User: The target is an ArnR1-like winged helix-turn-helix domain-containing protein from a Thermoprotei archaeon.

Target sequence: MRRGRRSKLEIYASILEAIKRERKCRVTRILLYANLSYDRLIKYLTDLEKAGLIEKEKHNRGVYYRVTAKGDEFLKEYQRIVKFIESFGLRL

Starting antibody Fv, numbered sequentially along each chain: VH: QVQLVQSGAEVKKPGSSVKVSCKASGGTFSNYYVGWVRQAPGQGLEWVGSVDFDDGNTNYARKFQGRVTITADKSSNIAYMELTSLRFEDTAVYYCARYGGGGYYSNSPINLYGMDVWGQGTTVTVSS VL: QSALTQPPSASGSPGQSVTISCTGTYNDDDDDVIVSWYQQHAGKVPKLMIFEDIIRPSGVPDRFSGSKSGNTASLTVSGLQAEDEADYYCSSGRVSSNKDVFGGGTKLTVL

Predicted structure:
Amino acid sequence: MRRGRRSKLEIYASILEAIKRERKCRVTRILLYANLSYDRLIKYLTDLEKAGLIEKEKHNRGVYYRVTAKGDEFLKEYQRIVKFIESFGLRL
Amino acid sequence: QVQLVQSGAEVKKPGSSVKVSCKASGGTFSNYYVGWVRQAPGQGLEWVGSVDFDDGNTNYARKFQGRVTITADKSSNIAYMELTSLRFEDTAVYYCARYGGGGYYSNSPINLYGMDVWGQGTTVTVSS
Amino acid sequence: QSALTQPPSASGSPGQSVTISCTGTYNDDDDDVIVSWYQQHAGKVPKLMIFEDIIRPSGVPDRFSGSKSGNTASLTVSGLQAEDEADYYCSSGRVSSNKDVFGGGTKLTVL
Repeated sequence: MRRGRRSKLEIYASILEAIKRERKCRVTRILLYANLSYDRLIKYLTDLEKAGLIEKEKHNRGVYYRVTAKGDEFLKEYQRIVKFIESFGLRL
Repeated sequence: QVQLVQSGAEVKKPGSSVKVSCKASGGTFSNYYVGWVRQAPGQGLEWVGSVDFDDGNTNYARKFQGRVTITADKSSNIAYMELTSLRFEDTAVYYCARYGGGGYYSNSPINLYGMDVWGQGTTVTVSS
Repeated sequence: QSALTQPPSASGSPGQSVTISCTGTYNDDDDDVIVSWYQQHAGKVPKLMIFEDIIRPSGVPDRFSGSKSGNTASLTVSGLQAEDEADYYCSSGRVSSNKDVFGGGTKLTVL
């Protein structure tokens, strides 16, 4: 049963996937792909940066995000977990 | 809540100078950019320039380059805009505004593009 | 930075949607253009309605929305109300720059 909300794990993965779609990814692009409110997204981006899964390039008027090698590894392991769960006929 | 309080209205003659002040009250300019925007009677908003309040680095619209000086006084939490060689067409309301976000060096991803806190405006009238 | 062009006026009836355009917003390959929108009621100071192309500050009703595609940024006001009658300005600056430019403004009339 899903309560209509994604787990934190699903949200982290969707943010990483959103950032990877763009060579230079601004927060507005992440918002559009990840389907989050701005306040919620900022909190998750902070988590991901602290964990070393993303990094940011600060400029005068904005921030570009990119996924680190650790973030790529995290996303690969997430995808492996999703495939494993689905092999039992379950969904996240 | 932060308020920006500007100096009072000025009446100036052509060829003179005006210096408008903008003080942050209930908050700070530290870690923020401060912008200056003017509006002539019946006209639109026109960007004049900005200052990084921490390092004093300035940027001016090309139209005002050479006539405007924007400064930051960190000790008093006041930004200034001085416009020299005044002309009749400089008659306008001059606004200061603080750009949103936590400043350039903040860990916040909120950027510096929106002016989210505005002063009340200072009317400068240039007449003979 | 390129000049920003807005229509000088727009109008709609209560409950309708109105979109105000702002052209001159092309990104460069390595340096995006960031758009903000301001509302100014007669005799009042401007108010930030949209920043970073699409984001509403806290306290701005969700019937105000921004978008940006190619050379055009847009402000859409849905469910038009009498208090929405005001002047609307776009502004822009590049990610790498501290310089801004304003559009000429659009007077929105609620019929």

Expert: All structures and outcomes here are computed predictions, not experimental measurements.

User: What does light-chain D32K do?

Expert: Asp32 lies against target Arg26 in a salt bridge. The variant scores below the starting design, which remains the baseline. It has no reliable pose, possibly because lysine repels the arginine.

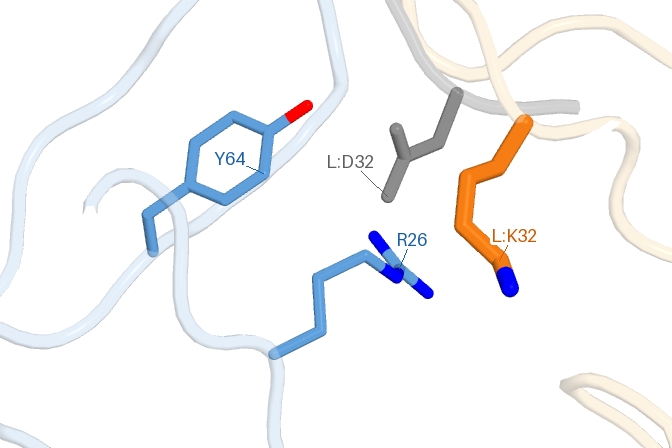
Light-chain D32K near target Arg26 and Tyr64, with the old side chain gray, the new one orange and target residues blue. In every panel, a dashed line is a polar contact in that particular model; a bond that most other predictions lack is treated as absent in the text.

User: What about heavy-chain Y99S with light-chain D53G?

Expert: Tyr99 grazes target Arg61, and Asp53 pairs with target Arg26. The variant scores level with the baseline and is not kept. Neither replacement holds a contact, and light-chain Asp32 also loses its salt bridge. Heavy-chain Tyr33 reaches target Asn60, perhaps compensating.

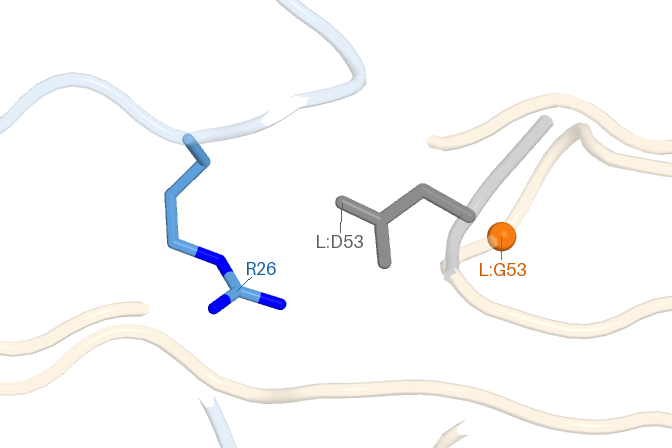
Light-chain D53G beside target Arg26.

User: And light-chain F51G, E52L, G93L and S97A?

Expert: Glu52 pairs with target Arg26 and touches Val27 and Thr28. Phe51 brushes target Tyr38, Gly93 grazes target Arg61, and Ser97 has a backbone hydrogen bond with that arginine. Together the changes are predicted to weaken binding. No dependable pose emerges; losing the acid may contribute, but nothing isolates it.

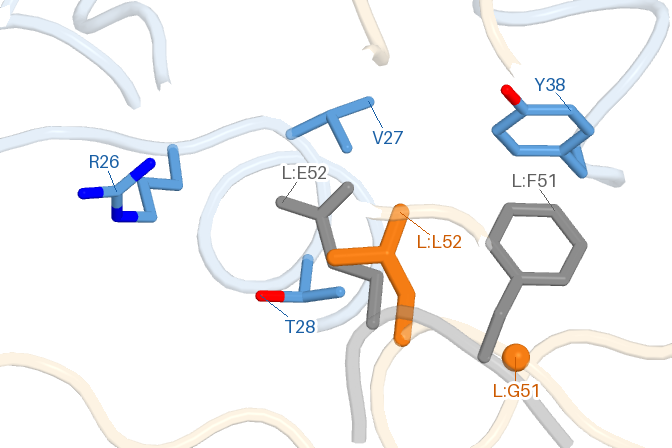
Light-chain E52L and F51G with target Arg26, Val27, Thr28 and Tyr38.

User: How does light-chain S97T fare?

Expert: Ser97 has that backbone bond with target Arg61. Predicted binding is about unchanged, so serine stays. Threonine only brushes target Asn60 and Arg61, suggesting the bond is dispensable.

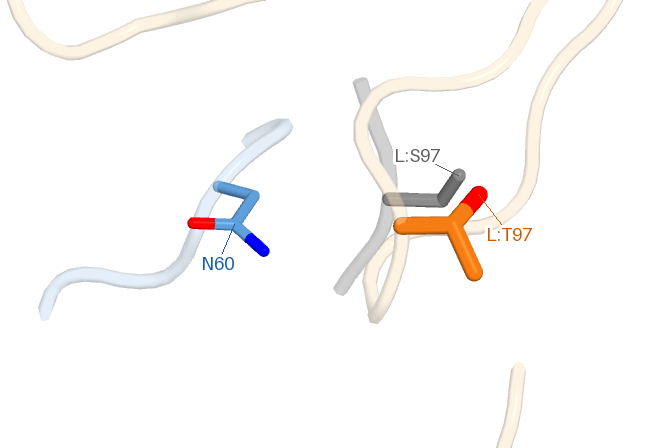
Light-chain S97T near target Asn60.

User: What of heavy-chain Y104T with light-chain R94E, N98L and D100Q?

Expert: Tyr104 rests on target His59 and Asn98 on target Asn60. Arg94 grazes target Arg61, which forms a salt bridge with Asp100. This variant is far less likely to bind, by the model. Its pose is uncertain, and removing the charge partner of Arg61 is one plausible cause.

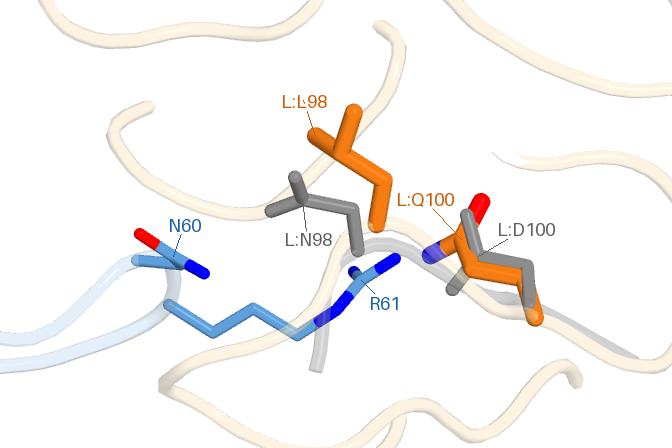
Light-chain N98L and D100Q laid onto the baseline pose, with target Asn60 and Arg61.

User: And heavy-chain Y99K, Y113D and D116E with light-chain N98K?

Expert: Tyr99 grazes target Arg61, Tyr113 touches target Gly62, Asn98 touches target Asn60, and Asp116 has no stable contact. The variant scores about the same, and the baseline stands. Lys98 keeps the Asn60 contact and Glu116 stays clear. Asp113 pairs with Arg61 while Lys99 brings a like charge close, so their effects may cancel.

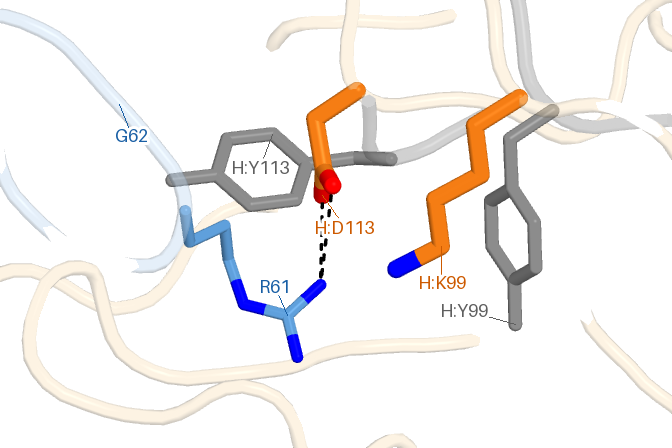
Heavy-chain Y113D and Y99K near target Arg61 and Gly62.

User: What about heavy-chain S106T with light-chain I55F?

Expert: Ser106 has a backbone hydrogen bond with target Lys58, and Ile55 nestles against Thr28, Leu31 and Tyr38 on the target's helices. The pair is predicted to weaken binding. The model cannot place it reliably; phenylalanine may crowd the helices, though threonine could also matter.

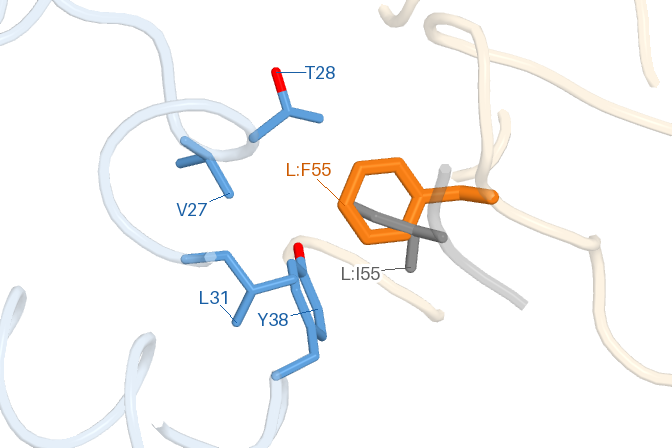
Light-chain I55F among target Val27, Thr28, Leu31 and Tyr38.

User: And heavy-chain L112V with light-chain E52D?

Expert: Leu112 leans on target Arg61, while Glu52 contacts target Arg26, Val27 and Thr28. The variant is about as likely to bind, by the model, and is not adopted. The pose shifts and both shorter side chains lose their packing, but Asp52 keeps the Arg26 salt bridge, which may matter more.

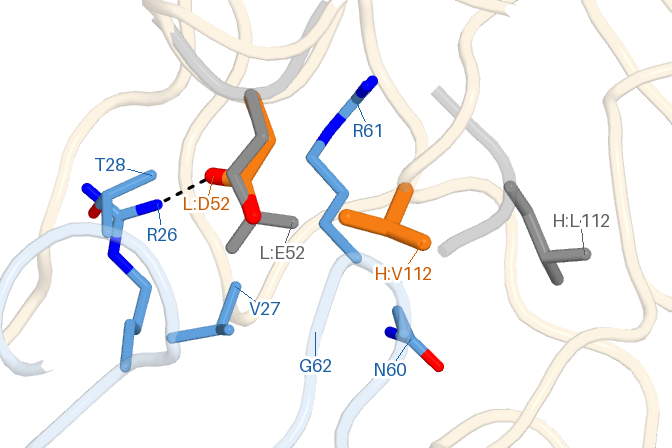
Light-chain E52D and heavy-chain L112V with target Arg26, Val27, Thr28 and Arg61.

User: What of heavy-chain Y104S with light-chain D32E, I54K and G93Y?

Expert: Tyr104 touches target His59, Asp32 pairs with target Arg26, Ile54 lies on target Thr28 and Leu32, and Gly93 grazes target Arg61. The variant scores above the baseline and replaces it.

In a shifted pose, Tyr93 packs against Arg61 and Glu32 keeps the salt bridge, while Ser104 and Lys54 hold no contact. Heavy-chain Tyr33 meets target Asn60 and Arg61, and heavy-chain Asp52 pairs with target Lys58. These gains may outweigh the salt bridges lost by light-chain Asp30 and Asp53, though no single change can be credited.

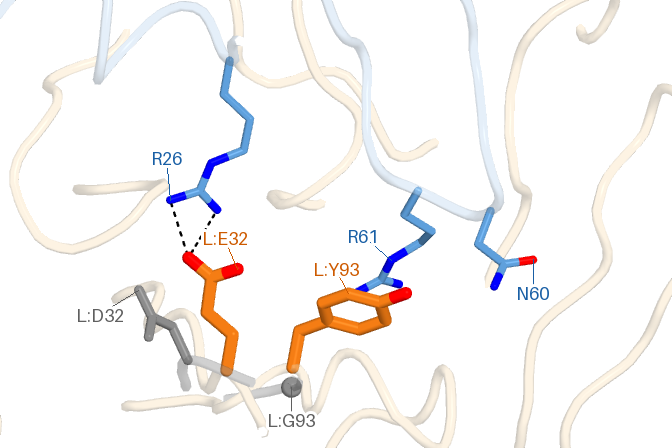
Light-chain D32E and G93Y with target Arg26, Asn60 and Arg61, the old binder laid onto the new pose.

User: How about heavy-chain L112E and Y113D?

Expert: Leu112 now touches target Lys58, Arg61 and Val63, and Tyr113 touches target Arg26, Arg61 and Gly62. Predicted binding holds steady, and neither change is kept. The pose moves, Glu112 disengages, and Asp113 makes a backbone hydrogen bond with Arg61. Further backbone bonds from their loop may offset lost salt bridges to Lys58.

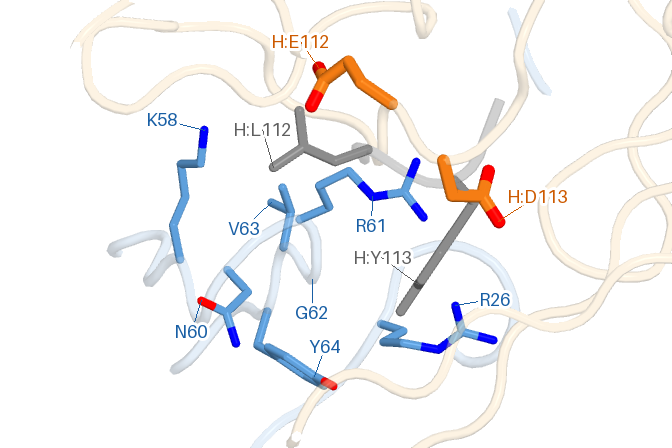
Heavy-chain L112E and Y113D with target Arg26, Lys58, Arg61, Gly62 and Val63.

User: And heavy-chain N31D, Y99E and Y105I with light-chain I34G?

Expert: Asn31 and Ile34 brush target Lys58 and Arg26 respectively; Tyr99 rests on target Arg61 and Tyr105 on target Ile42. This variant scores below the baseline. Asp31 and Gly34 make little or no contact, Glu99 pairs with Arg61, and Ile105 moves onto target Lys56, Glu57 and Lys58. The altered pose separates heavy-chain Asp52 and Asp54 from Lys58, but the contacts give no clear cause.

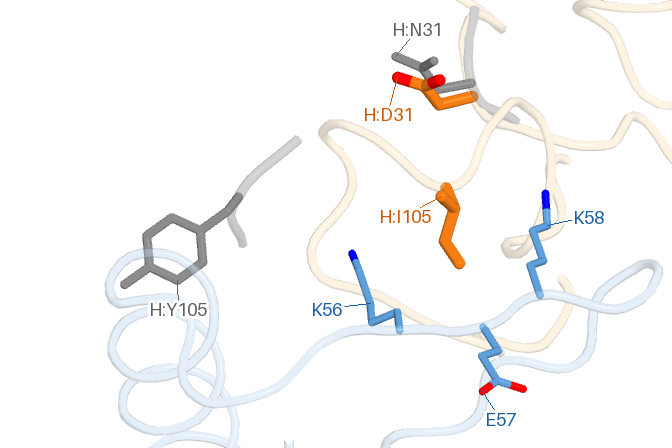
Heavy-chain Y105I and N31D with target Lys56, Glu57 and Lys58, the old binder laid onto the new pose.

User: What does heavy-chain I110S do?

Expert: Ile110 sits against target Val27 and Ile42. The change is predicted to weaken binding. Serine only skims target Tyr38 and Val63, and is probably too small and polar to cover this hydrophobic patch.

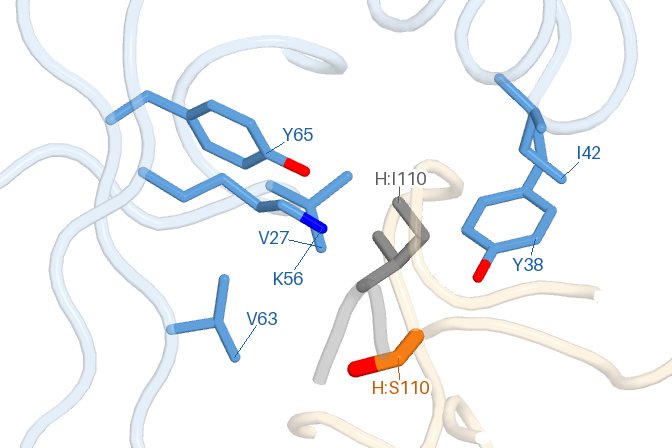
Heavy-chain I110S near target Val27, Tyr38, Ile42 and Val63.

User: And heavy-chain L112P with light-chain E32D?

Expert: Leu112 touches target Lys58, Arg61 and Val63, with a backbone bond to Arg61; Glu32 pairs with target Arg26. The variant is more likely to bind, by the model, and becomes the baseline. Pro112 keeps the Arg61 and Val63 contacts. Asp32 retains the salt bridge and adds a hydrogen bond to target Tyr64, while light-chain Asp53 regains Arg26. A better fit there or a stiffer loop from proline could be responsible.

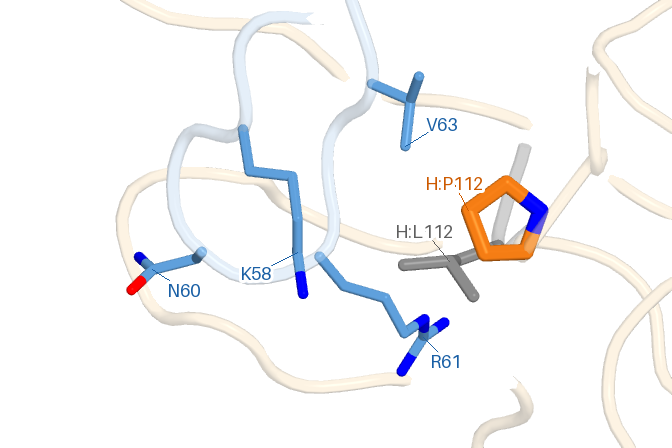
Heavy-chain L112P with target Lys58, Asn60, Arg61 and Val63.

User: What about heavy-chain D52S with light-chain D100T?

Expert: Asp52 forms a salt bridge with target Lys58, and Asp100 with target Arg61. The variant scores far below the baseline and has no trustworthy pose. Leaving both basic residues without their partners is the likely reason, though each change's share is unknown.

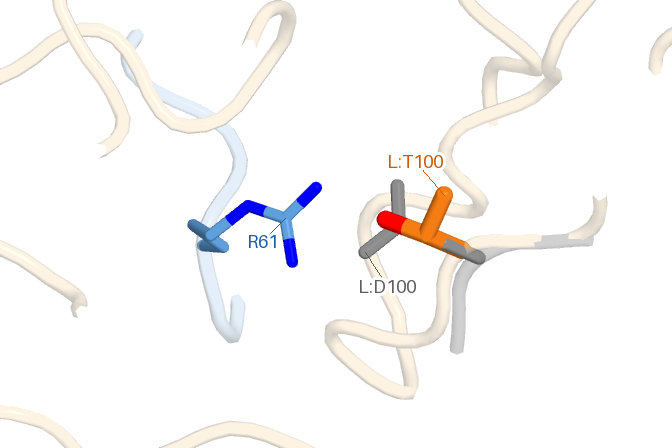
Light-chain D100T laid onto the baseline pose, beside target Arg61.

User: How does heavy-chain P112Y fare?

Expert: Pro112 touches target Arg61 and Val63, with a backbone bond to the arginine. The change is predicted to strengthen binding and is carried forward. Tyrosine preserves those contacts and reaches target Lys58, as does heavy-chain Tyr33. The larger ring probably covers more of the target's hairpin.

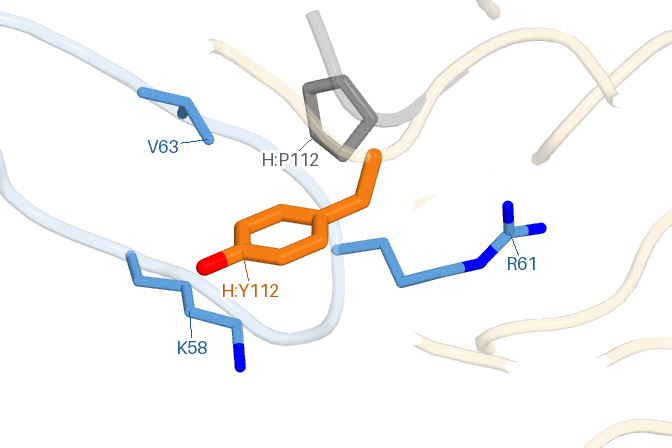
Heavy-chain P112Y with target Lys58, Arg61 and Val63.

User: And heavy-chain Y32H, Y99F and Y112D with light-chain I55L?

Expert: Tyr32 has no stable contact, Tyr99 rests on target Arg61, Tyr112 spans target Lys58, Arg61 and Val63, and Ile55 meets target Thr28, Leu31 and Tyr38. By the model, this variant is far less likely to bind. His32 stays clear and Phe99 keeps its contact. Asp112 pairs with Arg61 but gives up Lys58 and Val63, Leu55 misses Leu31, and heavy-chain Asp52 loses Lys58. The new salt bridge apparently cannot repay these losses.

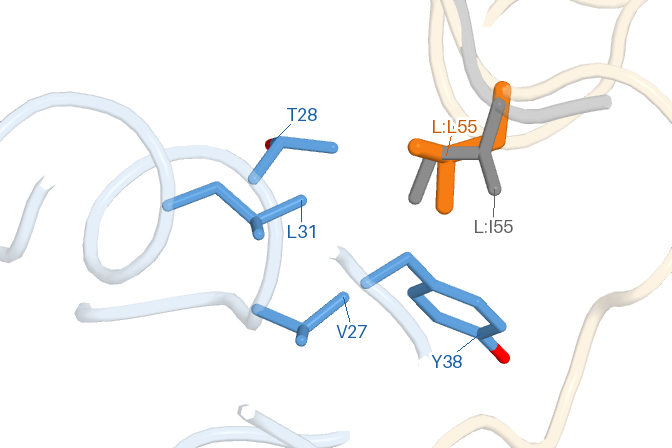
Light-chain I55L among target Val27, Thr28, Leu31 and Tyr38.

User: What of heavy-chain G102R with light-chain D30N, D31E and F51L?

Expert: Gly102 has a backbone hydrogen bond with target Tyr38, which Phe51 also touches. Asp30 grazes target Lys24, and Asp31 holds no contact. The variant scores below the baseline. Arg102 lies on Tyr38 and pairs with target Asp39, but the light-chain replacements engage nothing steadily. Losing the phenylalanine ring, or the approach of light-chain Lys68 to target Arg26, may explain the drop.

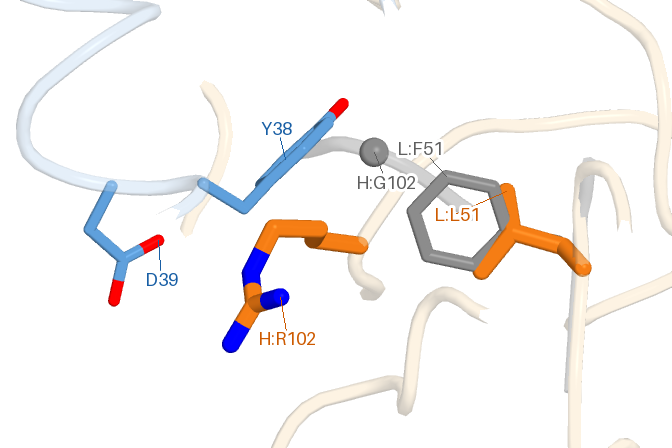
Heavy-chain G102R and light-chain F51L with target Tyr38 and Asp39.

User: Which design is best overall?

Expert: The one carrying heavy-chain Y104S and L112Y with light-chain I54K and G93Y. It scores far above the start, with a confidently predicted interface.

Its sequence: VH: QVQLVQSGAEVKKPGSSVKVSCKASGGTFSNYYVGWVRQAPGQGLEWVGSVDFDDGNTNYARKFQGRVTITADKSSNIAYMELTSLRFEDTAVYYCARYGGGGSYSNSPINYYGMDVWGQGTTVTVSS VL: QSALTQPPSASGSPGQSVTISCTGTYNDDDDDVIVSWYQQHAGKVPKLMIFEDKIRPSGVPDRFSGSKSGNTASLTVSGLQAEDEADYYCSSYRVSSNKDVFGGGTKLTVL

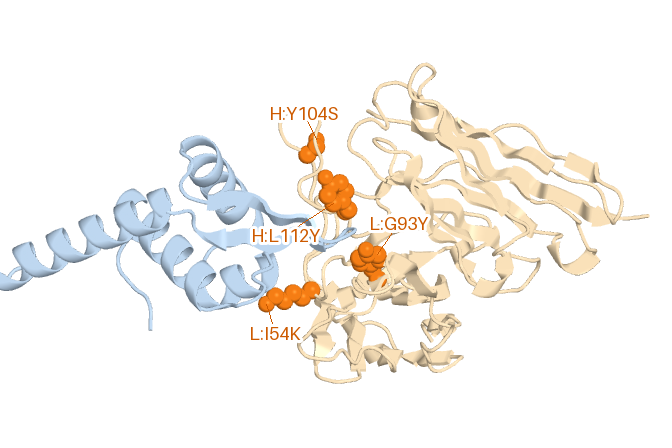
The whole final complex, with the target pale blue, the binder pale orange and side chains that differ from the start as orange spheres.

User: What does this target want from a binder?

Expert: The predictions favor acids facing its basic residues: light-chain Asp32, Glu52 and Asp53 at target Arg26, heavy-chain Asp52 at target Lys58, and light-chain Asp100 at target Arg61. They also favor aromatic rings around Arg61, from heavy-chain Tyr33, Tyr99 and especially Tyr112, plus light-chain Tyr93. On the target's helices, they favor hydrophobic cover from heavy-chain Ile110 and, less certainly, light-chain Phe51 and Ile55.

They argue against a positive charge at light-chain position 32 and a small polar residue at heavy-chain position 110. Combined changes also warn against removing light-chain Asp100, or expecting an added salt bridge to make up for lost packing.